Q: What surface does this minibinder cover?

A: A patch of loops and helices on a putative zinc ribbon domain-containing protein from Bacillota, where methionines, prolines and aromatic rings mix with polar side chains.

Q: The target sequence is: MKSQHCQSCGMPMEEPQRAKEKDGTVNEEYCLYCYEEGQFKQPEITMEQMIDICVPFMKESGMPEEQARALLQQQLPTLSRWKAAEA

The starting binder, 87 residues long, is: NEPREILRNLIRHARRILRLHRRARTEREEERLELKFYKVWQAYEALKWELEQNGEITEEVARLMREFERVYEEVRREIRRAFRARQ

How are variants judged?

A: All structures and changes in binding are computed, not measured. Each round mutates the binder and compares the result with the parent, the best design so far.

Q: Is N1Y with Q42M an upgrade?

A: N1, in a loop, grazes target P64 and Q67. Q42, on helix 2, hydrogen-bonds to target Q75 and the C9 and G10 backbone. The prediction is a large downgrade. No reliable bound structure emerges, so neither mutation can be singled out.

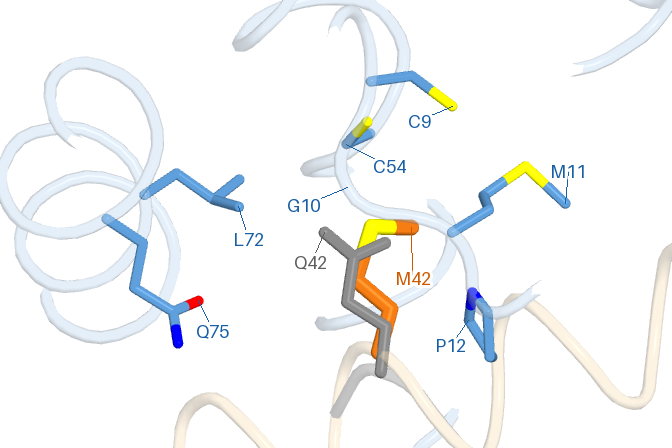
Q42M beside target C9, G10 and Q75, with the old side chain gray, the new one orange and target residues blue. The close-ups each come from a single predicted structure, whose polar contacts are dashed; the discussion ignores those that don't recur across predictions.

Q: Does F83Y make a weaker binder?

A: F83, on helix 3, rests against target E15 and P16. Predicted binding is not weaker, just equivalent, so the parent stays. Tyrosine keeps both contacts, suggesting either ring serves.

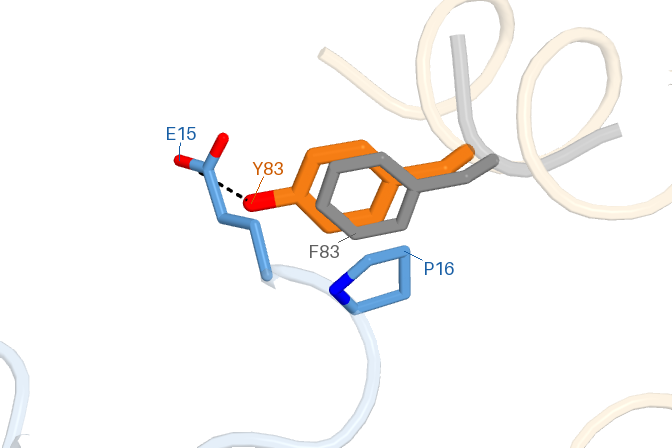
F83Y beside target E15 and P16.

Q: Tell me plainly whether F83L helps or harms.

A: It removes that same ring from target E15 and P16, and it harms predicted binding. Leucine reaches only P16, which binder I79 no longer touches. A broad ring probably covers this patch better.

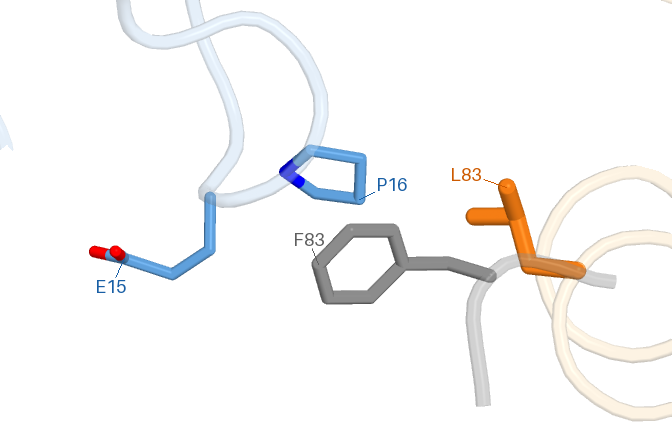
F83L beside target E15 and P16.

Q: Is K36R with Y38D an upgrade?

A: On helix 2, K36 forms a salt bridge with target E60, while Y38 lies against target M11 and P12 and hydrogen-bonds to E14 and Q17. No, a large predicted downgrade, with no dependable placement of the binder. Trading a ring for a negative charge near E14 is a plausible cause, though K36R may contribute.

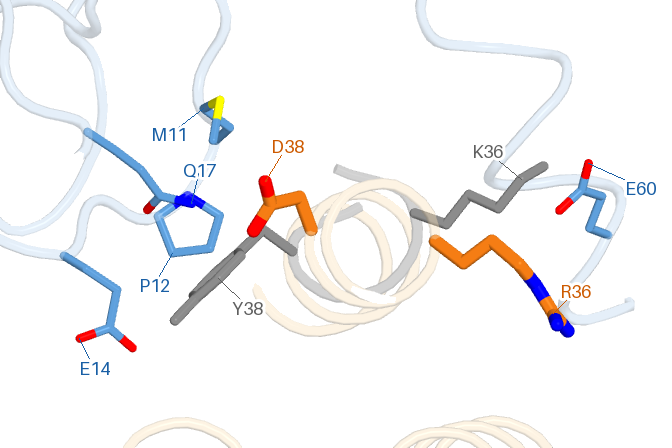
Y38D and K36R with target M11, P12, E14, Q17 and E60.

Q: Might Y38F weaken binding?

A: It removes the hydroxyl from the tyrosine bonding to target E14 and Q17. Yes, the prediction is a weaker binder. The ring still meets target M11, P12, E14 and Q17, so the missing hydrogen bonds likely explain the drop.

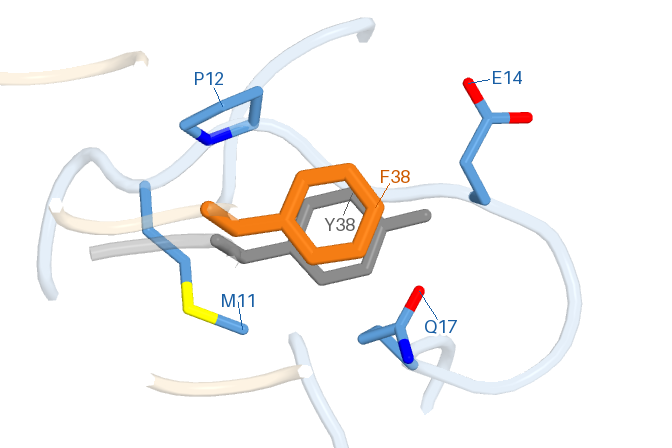
Y38F among target M11, P12, E14 and Q17.

Q: Does L35V help or harm?

A: L35, on helix 2, leans on target Y33 and F57. The mutation harms computed binding. Valine keeps only Y33, apparently being too short to span both rings.

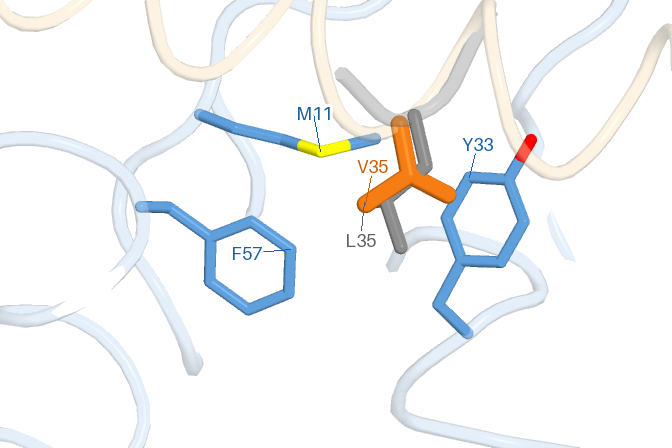
L35V near target M11, Y33 and F57.

Q: Would Q42L with E50R be an upgrade?

A: Q42 bonds to target C9, G10 and Q75, and E50, further along helix 2, to target Q67. No, a large downgrade is predicted. The complex is too uncertain to read, but leucine's side chain cannot make glutamine's hydrogen bonds, and the charge reversal may also hurt.

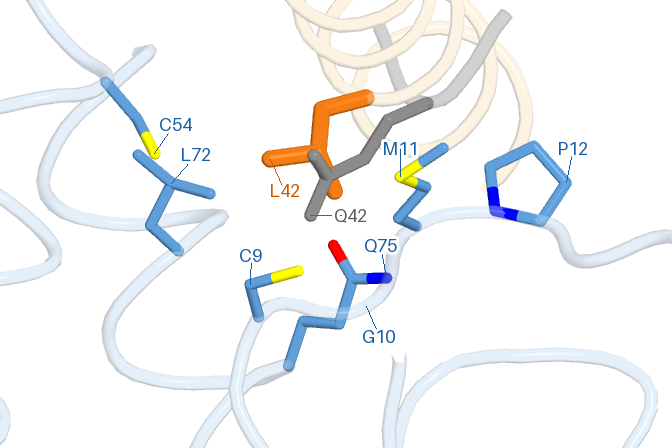
Q42L near target C9, G10 and Q75.

Q: Do I6V and E31L make the binder weaker?

A: I6, on helix 1, contacts target P64, and E31, on helix 2, hydrogen-bonds through its backbone to target Y33. Not weaker; predicted stronger, in fact, and both mutations enter the parent. V6 only brushes target G62 and P64, and L31 keeps the backbone bond. These contacts don't explain the gain.

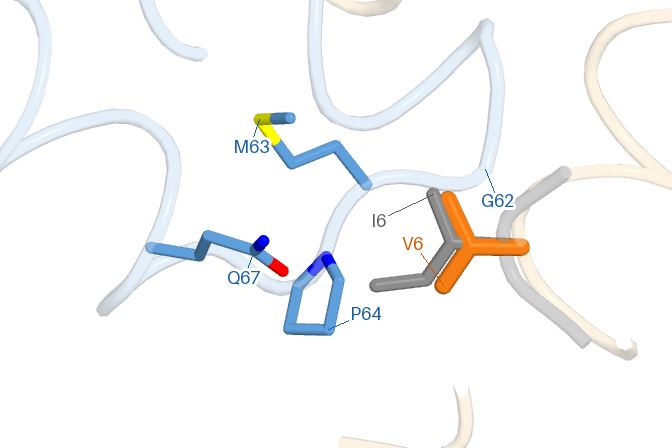
I6V near target G62, M63 and P64.

Q: Is E34Q with W41F an upgrade?

A: On helix 2, E34 hydrogen-bonds to target Q17 and W41 covers target P12. More of a sidegrade in the prediction, so neither is kept. Both replacements preserve those contacts, which may be why little changes, although binder Y38 loses its bond to Q17.

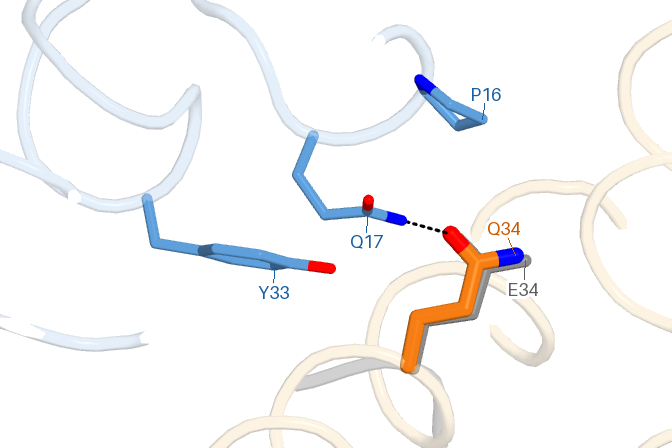
E34Q near target P16, Q17 and Y33.

Q: Plainly, do L31F and R80P help or harm?

A: L31 has its backbone bond to target Y33, and R80, on helix 3, skims target E14. The pair greatly harms predicted binding. F31 lies against target L32 and Y33, P80 makes no lasting contact, and binder E34, L35 and Y38 lose interactions. Proline may distort helix 3, but its effect isn't isolated.

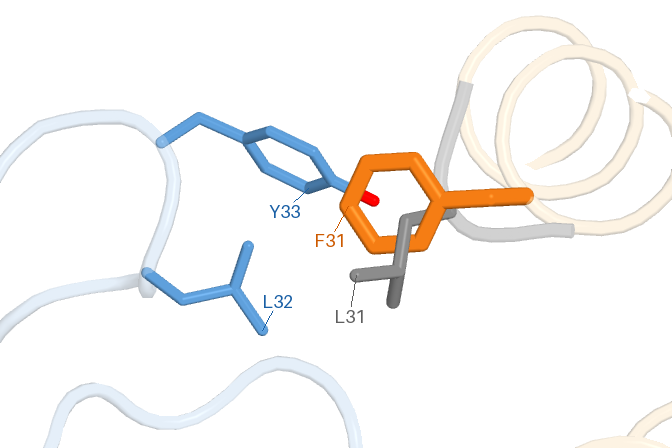
L31F beside target L32 and Y33.

Q: Is V40A an upgrade?

A: V40, on helix 2, presses against target S61. Yes, a large predicted upgrade, giving a new parent. Alanine hardly reaches S61, and binder K39 gains contact with target C54. The smaller side chain may relieve crowding, and alanine also suits a helix better than valine does.

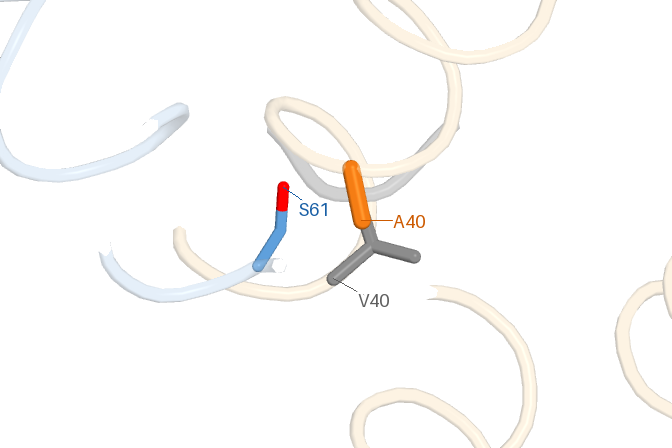
V40A beside target S61.

Q: I wonder whether L10H weakens binding.

A: L10, on helix 1, touches target S61, and their backbones share a hydrogen bond. Not weaker, just equivalent as modelled, so leucine stays. Histidine keeps those interactions, adds a bond to the S61 backbone and meets target G62. Binder N9 loses G62, perhaps offsetting the additions.

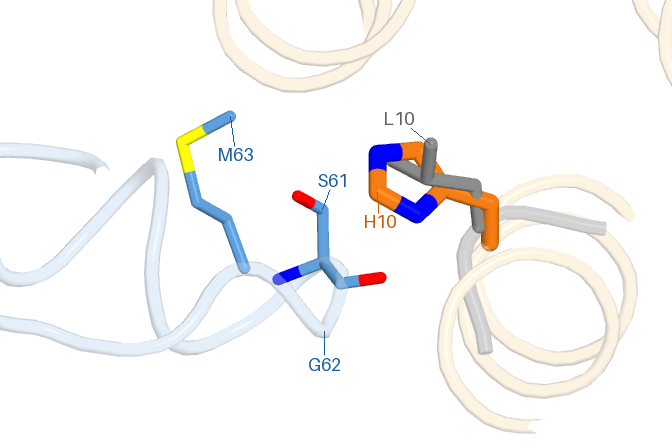
L10H near target S61, G62 and M63.

Q: Do R80L and F83L help or harm?

A: In this parent, R80 forms a salt bridge with target E14, and F83 covers target E15 and P16. They harm predicted binding. The bridge disappears, L80 just grazes P16, and L83 loses E15. F83L already hurts alone in an earlier parent, so the bridge's importance is unclear.

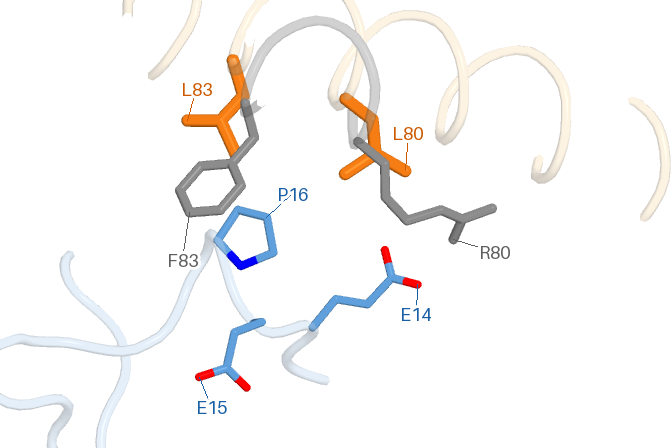
F83L and R80L with target E14, E15 and P16.

Q: Is Y38M with Q42R an upgrade?

A: Y38 contacts target M11, P12 and Q17 and bonds to E14, while Q42 bonds to target C9, G10 and Q75. No, a large computed downgrade. M38 stays in place without the E14 bond, and R42 reaches target C54 but loses the G10 bond. Backbone bonds to target Y33 also vanish, suggesting the pair shifts helix 2.

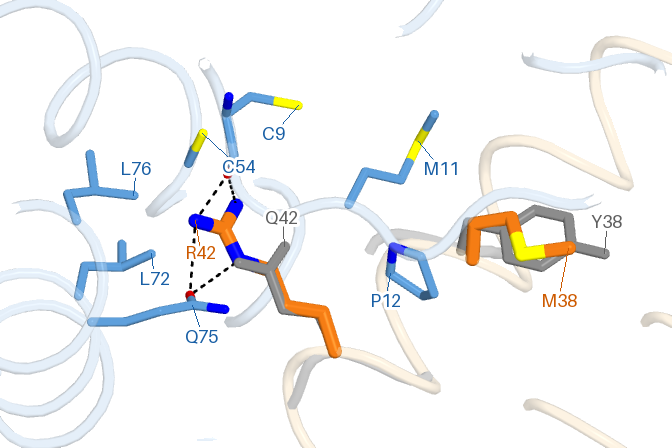
Q42R and Y38M with target C9, M11, P12, C54 and Q75.

Q: Would A46L with Y72K give a weaker binder?

A: A46, on helix 2, touches target L71, while Y72, on helix 3, has no consistent partner. It is predicted to be stronger, in fact, and both are carried forward. L46 reaches target L71, L72 and Q75, while binder K72 stays unengaged. Fuller hydrophobic contact is the likely reason, though the mutations aren't separated.

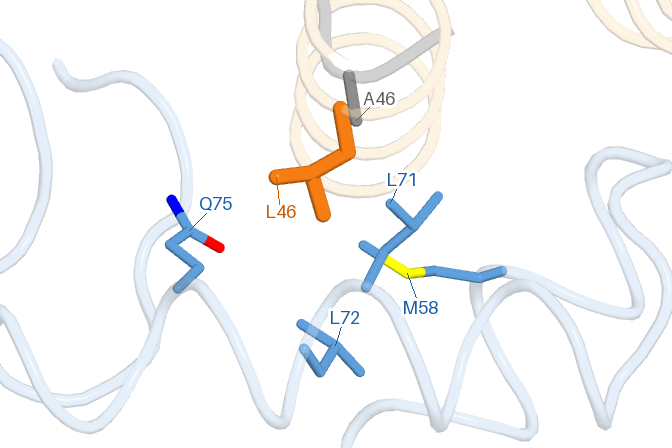
A46L among target M58, L71, L72 and Q75.

Q: Tell me whether L10M with Y38F helps or harms.

A: L10 sits against target S61, and Y38 here bonds to target E14 and Q17. Neither, really, by prediction, and the parent stands. M10 keeps its backbone bond and meets target M63, while F38 loses its hydrogen bonds. Methionine might compensate, or the hydroxyl may matter less in this parent.

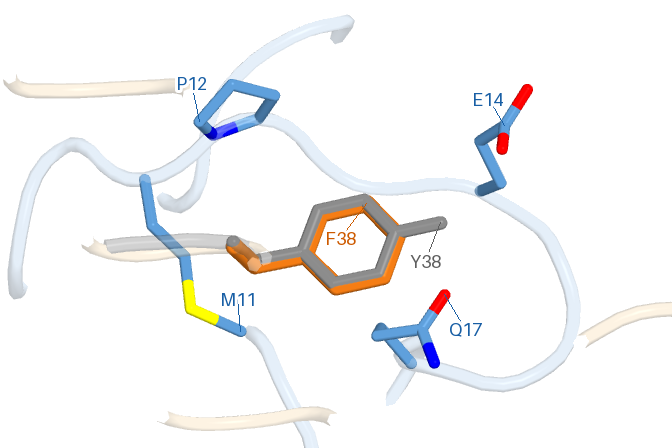
Y38F beside target M11, P12, E14 and Q17.

Q: Is H13N with Y38F an upgrade?

A: H13, on helix 1, contacts target E60 and S61, and Y38 has the same bonds to target E14 and Q17. No, a predicted sidegrade, which isn't kept. N13 retains only S61, and F38 touches target M11, P12 and Q17 without bonding. This again suggests the hydroxyl's value depends on the surrounding design.

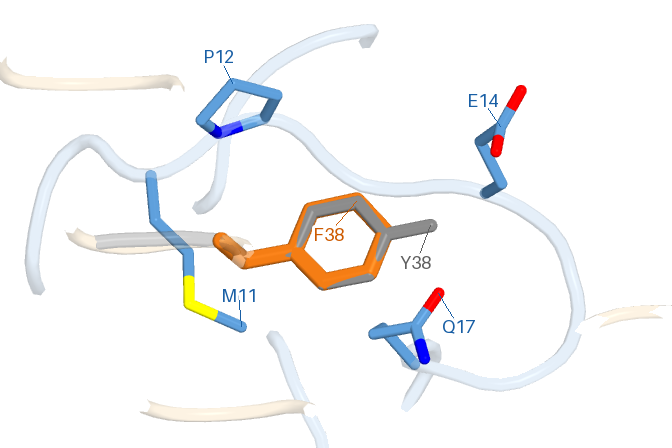
Y38F with target M11, P12, E14 and Q17.

Q: Do L35E and K39R weaken the binder?

A: L35 spans target Y33 and F57, and K39, a helical turn along, touches F57. Expected binding is no weaker, just equivalent, leaving the parent unchanged. E35 still spans both rings, and R39 adds target C9, M11 and C54. Reach may matter more than hydrophobicity at binder position 35, unless arginine masks a cost.

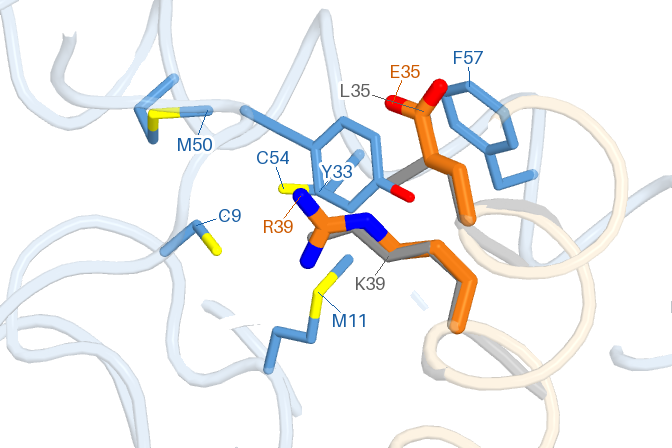
K39R and L35E with target C9, M11, Y33, C54 and F57.

Q: Which design is best overall?

A: The one carrying I6V, E31L, V40A, A46L and Y72K, which has a confidently modelled interface and far better predicted binding than the start.

Its sequence is: NEPREVLRNLIRHARRILRLHRRARTEREELRLELKFYKAWQAYELLKWELEQNGEITEEVARLMREFERVKEEVRREIRRAFRARQ

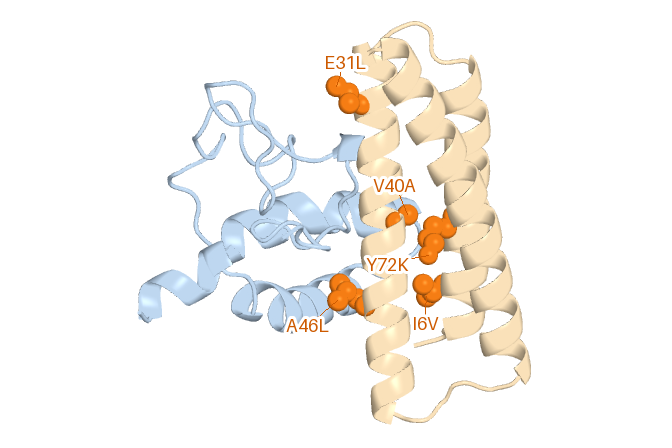
The whole final complex, with the target pale blue, the binder pale orange and side chains that differ from the start as orange spheres.

Q: What does this target want from a binder?

A: The predictions favor an interface carried by binder helix 2. Position 35 should reach both target Y33 and F57. Position 38 suits a ring over target M11 and P12, with tyrosine the safer choice. Glutamine at 42 bonds to the target's C9 backbone and Q75, and every replacement tried fares far worse, though always alongside another mutation.

Size preferences are local: small alanine at binder position 40 facing target S61, and probably the larger leucine at 46 against target L71 and L72. On helix 3, position 83 favors an aromatic ring over target E15 and P16.

The predictions argue against shortening binder residue 35 or removing the ring at 83 and, less certainly because those mutations come paired, against losing the ring at 38, replacing Q42 or putting proline in helix 3.